Our starting design is a minibinder that lays its third strand along a strand of the target, SecB from Bacillota, and rests its helix against a target helix. Every structure and every effect described here is computed, with nothing measured.

The target: MVELRGFKVNSLEVENRAVPGTELKLQNQVKYNVNYMDGEKKCIGLLELRVLDADHQPFNVKIDAVAEFSYGEADEKPEIHTASFDQLFPFIREIIHNVTGYTGMPGLLIPIIKLNKDTVKVGGPSGENSPLN

The starting binder: QKKKTKKYYFKITLTYKARAEKDDDGDWYWDYKFTAKIELWIEKYEDGSKKIKVSLEVINVSEEGFKAVLEALRAILKSVQ

Predicted structure:
Amino acid sequence: MVELRGFKVNSLEVENRAVPGTELKLQNQVKYNVNYMDGEKKCIGLLELRVLDADHQPFNVKIDAVAEFSYGEADEKPEIHTASFDQLFPFIREIIHNVTGYTGMPGLLIPIIKLNKDTVKVGGPSGENSPLN
Amino acid sequence: QKKKTKKYYFKITLTYKARAEKDDDGDWYWDYKFTAKIELWIEKYEDGSKKIKVSLEVINVSEEGFKAVLEALRAILKSVQ
Repeated sequence: MVELRGFKVNSLEVENRAVPGTELKLQNQVKYNVNYMDGEKKCIGLLELRVLDADHQPFNVKIDAVAEFSYGEADEKPEIHTASFDQLFPFIREIIHNVTGYTGMPGLLIPIIKLNKDTVKVGGPSGENSPLN
Repeated sequence: QKKKTKKYYFKITLTYKARAEKDDDGDWYWDYKFTAKIELWIEKYEDGSKKIKVSLEVINVSEEGFKAVLEALRAILKSVQ
């Protein structure tokens, strides 16, 4: 079973220069990589999330986070990749929601993102998972 | 730039300790410790724009501890709104 032990938001940056009434067309970019520690049954998830306006100047959110997980002997790496993201992402989602709510707009609640385990690249510093609008 | 910059910085550490327990040798130890460290940098400009940067570390994550983190974030952000 994959268990989140802790996480660190290295940085969350929110910039809102939109004037009231500006229509924003937001795009979400997600990169999530997992590094495994041999013999310790632990891994480190590295999350990069960007929310950008399509015209980009008045609004953006950037968050970089790392998280530590433990897993069991029966857990397979594609499942660990997706399960670890599913455990981390709700915390990241709530942080973004609460912080963006104080930039002169309603708080941004990013839709739930599910990673596809069939596209997970195991053993490297990168797993390519991205819902792009 | 025509904007006037106002800058704020906050640092908060939250620690919730587990029930203290004795080990088999009679020494006290803490069973677990939730710890969160929060830093915020906030810039406000006269045109109404804002830039917010957050650094956050959570050790031994728990639902109750994270709720306290969100409450602290809201309190800080509201105080400078």

The binder's Ile52, Val54, Leu56 and Val58 form backbone hydrogen bonds with the target's Val14, Leu12, Val9 and Phe7. On the binder's helix, Phe66 nestles among the target's Phe7, Phe91, Glu94 and Ile95, while the far end gathers around the target's Tyr102. Each round makes swaps in the best design so far, the parent.

## Round 1: positions 57 and 66

Put simply, arginine in place of Glu57 and leucine in place of Phe66 are predicted to weaken binding. No reliable pose emerges, so explanations are tentative. Arginine puts a positive charge beside the target's Lys8, and leucine may underfill the ring's pocket.

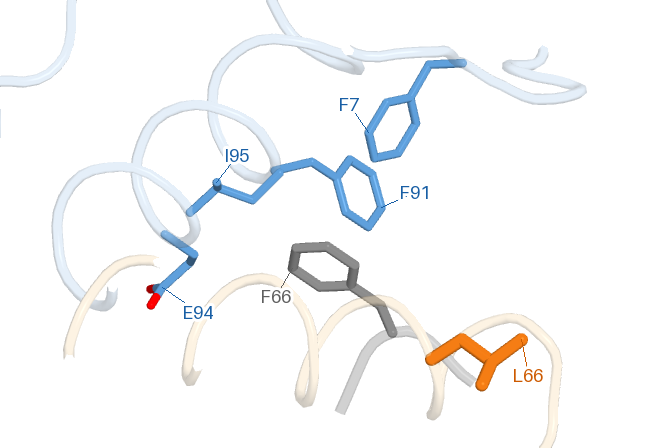
Leucine in place of Phe66, overlaid on the parent's pose, with the old side chain gray, the new one orange and the target's Phe7, Phe91, Glu94 and Ile95 blue. Each close-up shows one of several predicted models, with close polar atoms joined by dashes; the text goes by what most predictions agree on, which may be fewer bonds.

## Round 2: positions 57 and 78

Here's the deal with aspartate in place of Glu57 and valine in place of Lys78: predicted binding is worse, again with an uncertain pose. Both are shorter, and may struggle to reach the target's Lys8 and Tyr102, respectively.

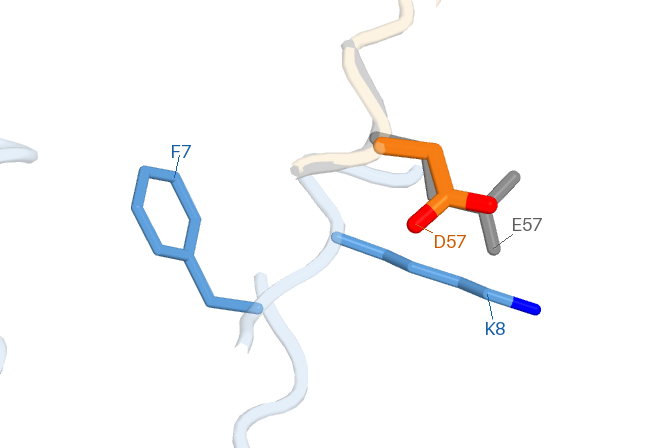
Aspartate in place of Glu57, near the target's Phe7 and Lys8.

## Round 3: positions 30, 54 and 78

What glutamate in place of Trp30, leucine in place of Val54 and glutamate in place of Lys78 do to predicted binding is improve it. Glu78 adds a hydrogen bond to the target's Tyr102, a plausible contributor, as is a new one from the binder's Tyr45 to the target's Arg17. Leu54 keeps the target's Leu12 but loses Val99, and position 30 makes no lasting contact. All three swaps carry forward.

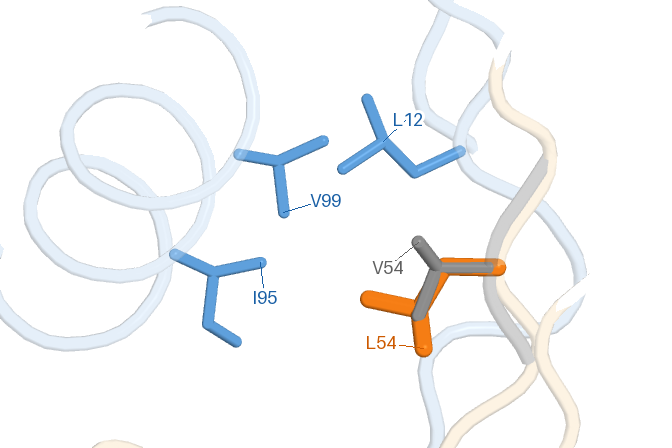
Leucine in place of Val54, with the target's Leu12, Ile95 and Val99.

## Round 4: positions 45, 51 and 66

With phenylalanine in place of Tyr45, leucine in place of Lys51 and valine in place of Phe66, the binder is expected to hold far more loosely. The pose is unreliable, but Phe45 lacks the hydroxyl to bond with the target's Arg17, and valine probably leaves Phe66's pocket partly empty. Lys51 was only grazing the target.

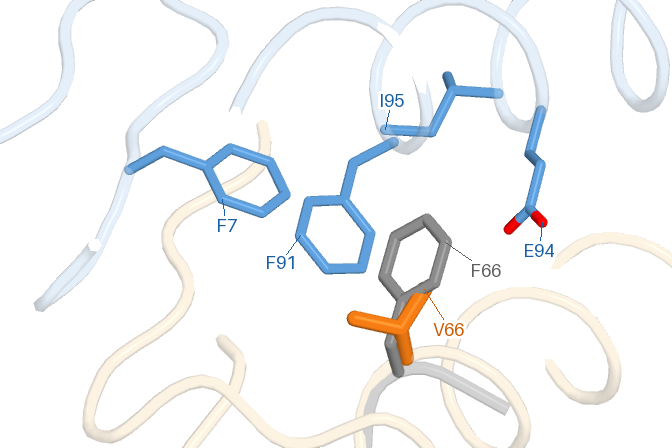
Valine in place of Phe66, with the target's Phe7, Phe91, Glu94 and Ile95.

## Round 5: positions 51 and 56

In short, glutamate in place of Lys51 and glutamine in place of Leu56 make predicted binding much weaker, with no trustworthy pose. Glutamine may be too polar for the target's Phe7, Val9 and Ile95, which the leucine touched, and Glu51 could repel the target's Glu15.

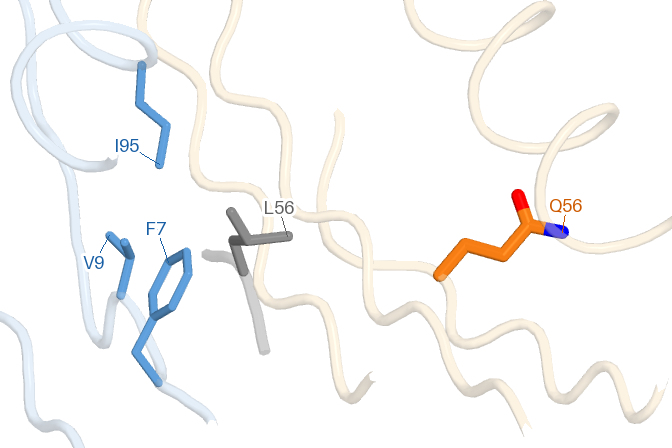
Glutamine in place of Leu56, overlaid on the parent's pose beside the target's Phe7, Val9 and Ile95.

## Round 6: positions 59 and 70

Here's the story with leucine in place of Ile59 and valine in place of Leu70: modelled binding is about the same. Position 59 still just brushes the target's Arg5. The smaller Val70 keeps the target's Glu94 but leaves Asn98, which the binder's Arg74 now leans on, perhaps compensating. The parent stays.

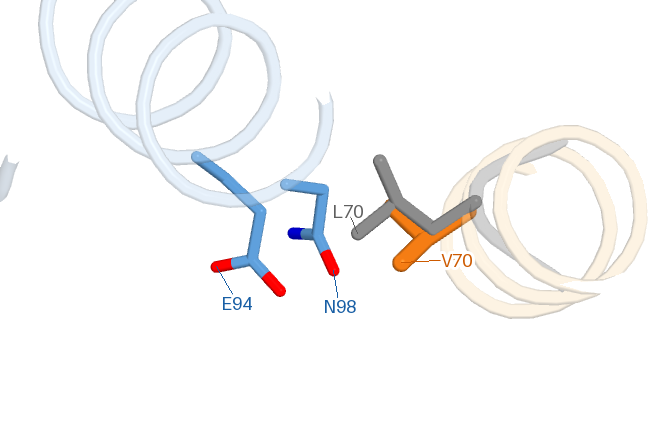
Valine in place of Leu70, with the target's Glu94 and Asn98.

## Round 7: positions 49 and 50

The predicted effect of glycine in place of Ser49 and threonine in place of Lys50 is better binding. Thr50 keeps the backbone pairing with the target's Asn16, and trades a hydrogen bond to Tyr102's backbone for contact with Thr103. Gly49 draws away from the target's Arg17, which loses its bond to the binder's Tyr45 but gains a salt bridge with the binder's Asp47. Glycine may make room for that pairing. Both swaps join the parent.

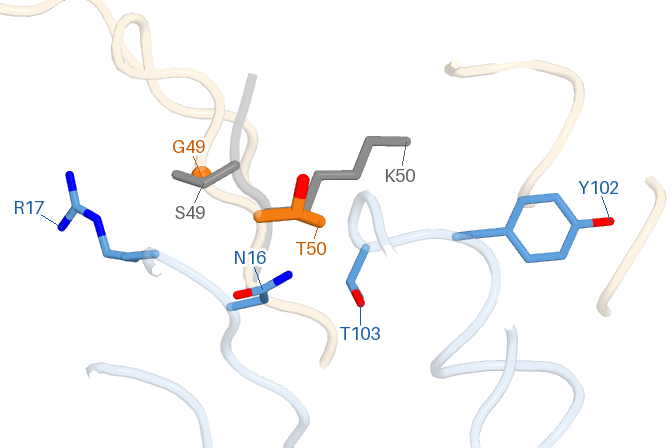
Glycine in place of Ser49 and threonine in place of Lys50, with the target's Asn16, Arg17, Tyr102 and Thr103.

## Round 8: positions 54 and 59

Once glutamate stands in place of both Leu54 and Ile59, predicted binding is far looser and the pose is in doubt. Position 59 is peripheral, so the likelier cost is a charge pressed against the target's hydrophobic Leu12.

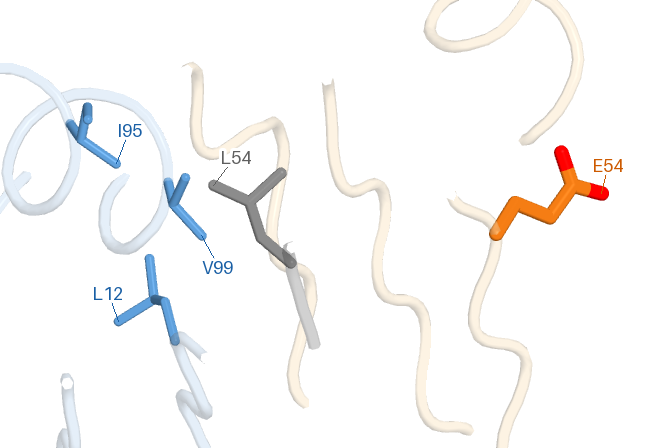
Glutamate in place of Leu54, overlaid on the parent's pose near the target's Leu12, Ile95 and Val99.

## Round 9: positions 34 and 50

Put simply, tyrosine in place of Phe34 and lysine in place of Thr50 leave predicted binding much as before. Position 34 stays off the interface, and lysine meets the target's Asn16 and Thr103 as threonine did. That hints that Gly49 mattered more in round 7. We keep the parent.

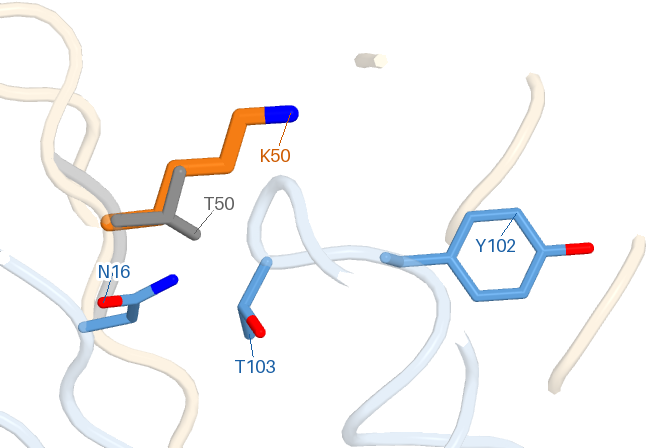
Lysine in place of Thr50, with the target's Asn16, Tyr102 and Thr103.

## Round 10: positions 57 and 78

Here's how phenylalanine in place of Glu57 and leucine in place of Glu78 fare: predicted binding is worse. They still touch the target's Lys8 and Tyr102, respectively, but Phe57 offers the lysine no opposite charge, and Leu78 loses the hydrogen bond to the tyrosine. Either could matter.

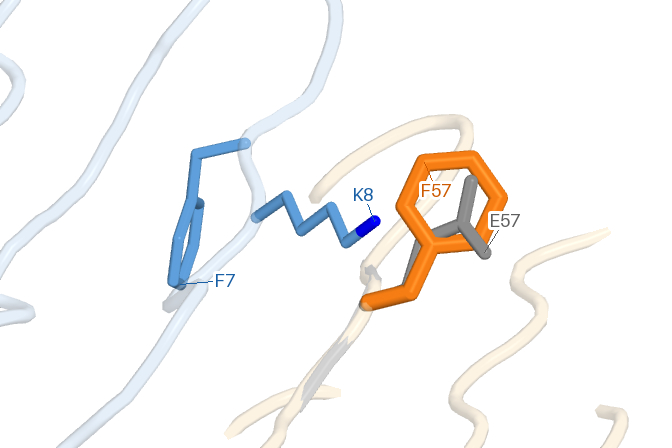
Phenylalanine in place of Glu57, beside the target's Phe7 and Lys8.

## Round 11: positions 54 and 74

What phenylalanine in place of Leu54 and tyrosine in place of Arg74 do is sharply reduce predicted binding. Phe54 reaches beyond the target's Leu12 to Val9 and Ile95, while the binder's Leu56 loses Ile95, which suggests crowding. Tyr74 gives up the hydrogen bond to the target's Asn98, and Glu78's bond to the target's Tyr102 goes too.

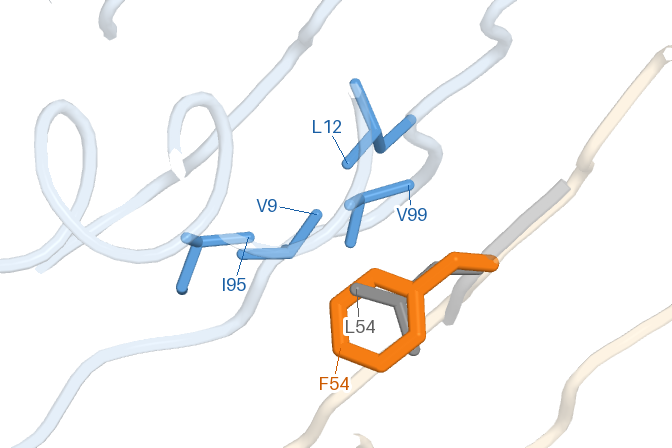
Phenylalanine in place of Leu54, with the target's Val9, Leu12, Ile95 and Val99.

## Round 12: positions 49, 51 and 60

With alanine in place of Gly49, arginine in place of Lys51 and valine in place of Asn60, the modelled hold is far looser. Ala49 now rests on the target's Arg17, and the other two keep their partners, the target's Glu15 and Arg5. The binder's Arg74 loses the target's Asn98 and Tyr102, but the local contacts don't explain so large a drop.

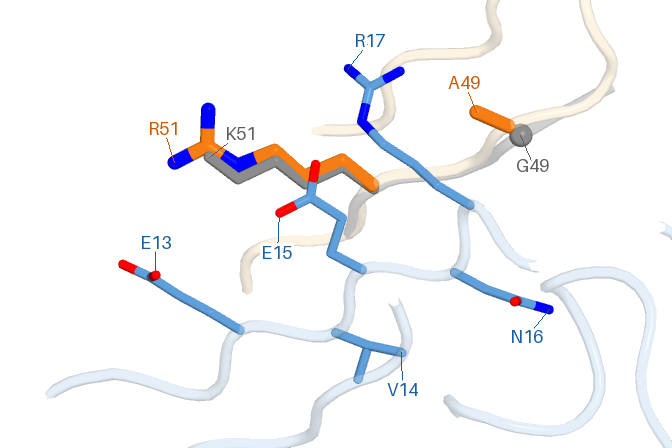
Alanine in place of Gly49 and arginine in place of Lys51, along the target's Glu13 to Arg17.

## Round 13: positions 3 and 66

In short, leucine in place of both Lys3 and Phe66 makes predicted binding much weaker. Leu3 only skims the target's Arg17. Leu66 keeps the target's Phe7 and Phe91 but loses Glu94 and Ile95. As in rounds 1 and 4, a smaller side chain seems unable to span this pocket.

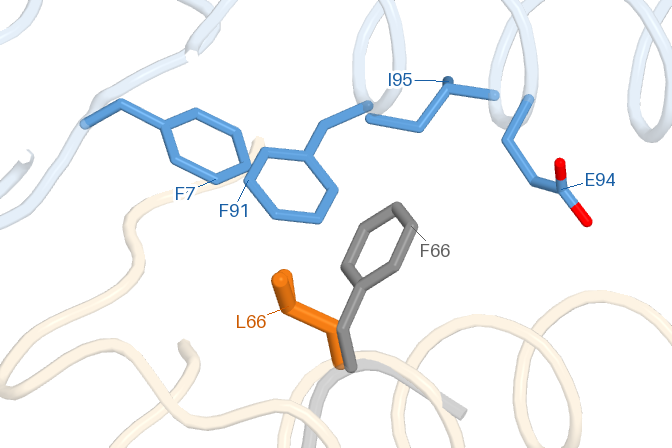
Leucine in place of Phe66, with the target's Phe7, Phe91, Glu94 and Ile95.

## Round 14: positions 50, 56 and 74

Here's the deal with valine in place of Thr50, phenylalanine in place of Leu56 and leucine in place of Arg74: predicted binding is far worse. Val50 keeps threonine's contacts. Phe56 adds the target's Phe7 to Val9 and Ile95, but may be too bulky there. Leu74 touches the target's Asn98 without arginine's hydrogen bond.

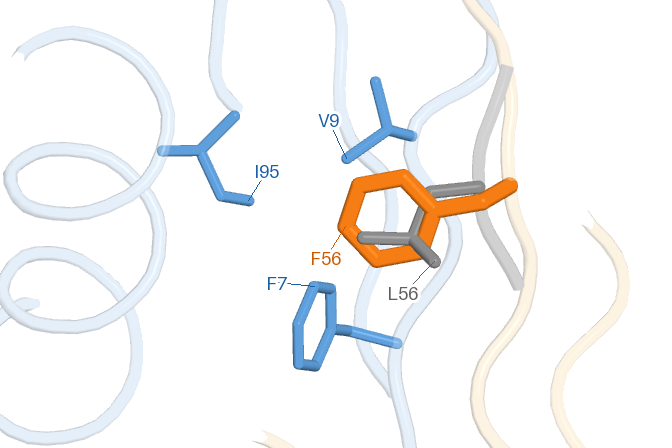
Phenylalanine in place of Leu56, with the target's Phe7, Val9 and Ile95.

## Round 15: positions 57 and 70

The computed effect of aspartate in place of Glu57 and histidine in place of Leu70 is reduced binding. Asp57 still touches the target's Lys8. His70 gains hydrogen bonds to the target's Glu94 and Asn98, but the binder's Arg74 loses Asn98 and Tyr102, so the new bonds may simply displace useful contacts.

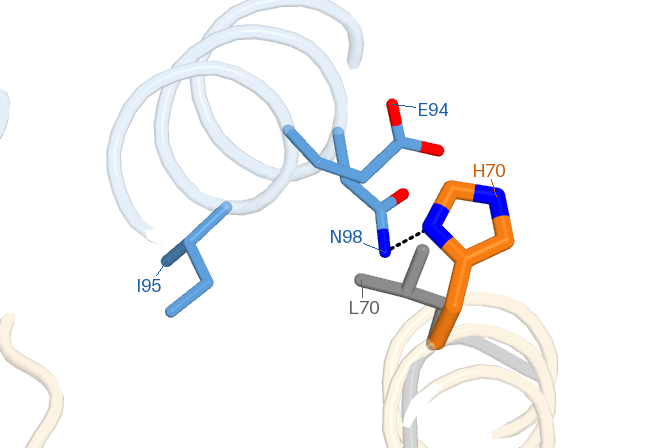
Histidine in place of Leu70, with the target's Glu94, Ile95 and Asn98.

## Round 16: positions 18 and 55

Once proline stands in place of Ala18 and glutamate in place of Ser55, the binder is predicted to bind more tightly. Position 18, in a loop, has no lasting target contact, and position 55 still only grazes the target's Val9 and Asn10. The binder's Leu56 gains the target's Phe7, but it does so in weaker variants too, so the contacts leave the improvement unexplained. Both swaps carry forward.

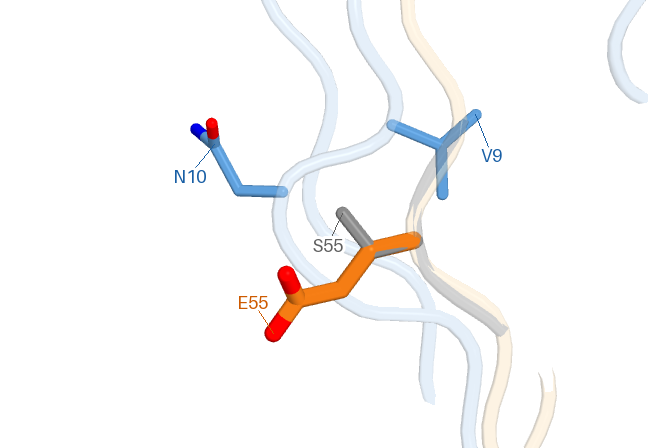
Glutamate in place of Ser55, near the target's Val9 and Asn10.

## Round 17: positions 62 and 63

Put simply, aspartate in place of Ser62 and valine in place of Glu63 leave predicted binding about the same. Neither position, at the start of the binder's helix, engages the target steadily before or after. The parent stands.

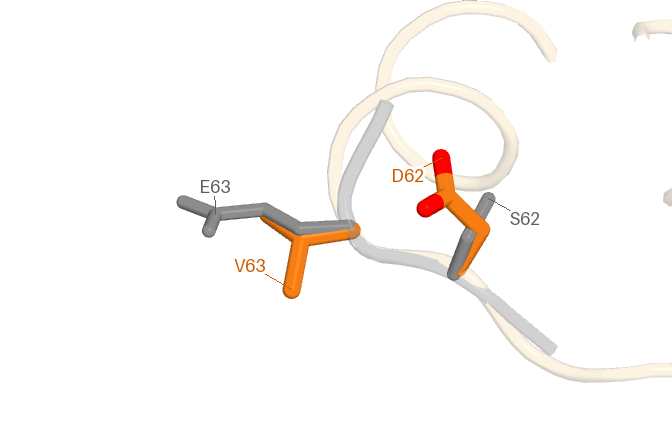
Aspartate in place of Ser62 and valine in place of Glu63, with no target residue close enough to draw.

## What this target wants

The best design comes from round 16 and carries Pro18, Glu30, Gly49, Thr50, Leu54, Glu55 and Glu78. It has a confidently modelled interface and is predicted to bind far better than the start.

The final binder: QKKKTKKYYFKITLTYKPRAEKDDDGDWYEDYKFTAKIELWIEKYEDGGTKIKLELEVINVSEEGFKAVLEALRAILESVQ

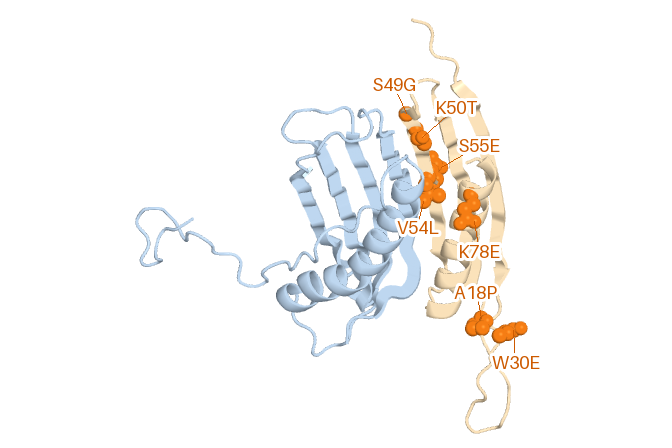
The final complex, with the target pale blue, the binder pale orange and side chains changed from the start as orange spheres.

Because swaps came in groups, lessons about single positions are inferences. The predictions favor a binder strand paired with the target from Arg5 to Asn16, with moderately sized hydrophobic side chains at binder positions 52, 54, 56 and 58. Leucine suits 54 and 56, where polar and aromatic replacements both accompany large losses. Position 66 appears to need its phenylalanine ring, spanning the target's Phe7, Phe91, Glu94 and Ile95.

Around that core, the predictions favor the binder's Glu57 beside the target's Lys8, Lys51 beside Glu15, and Asp47 pairing with Arg17, with glycine nearby at 49. Against the target's Tyr102, they favor the binder's Arg74 and a hydrogen-bonding Glu78, alongside Leu77. Position 50 takes threonine or lysine, and 70 takes leucine or valine. They argue against shrinking Phe66, crowding the strand's hydrophobic face or putting polar groups into it, and trading Arg74 or Glu78 for hydrophobic side chains.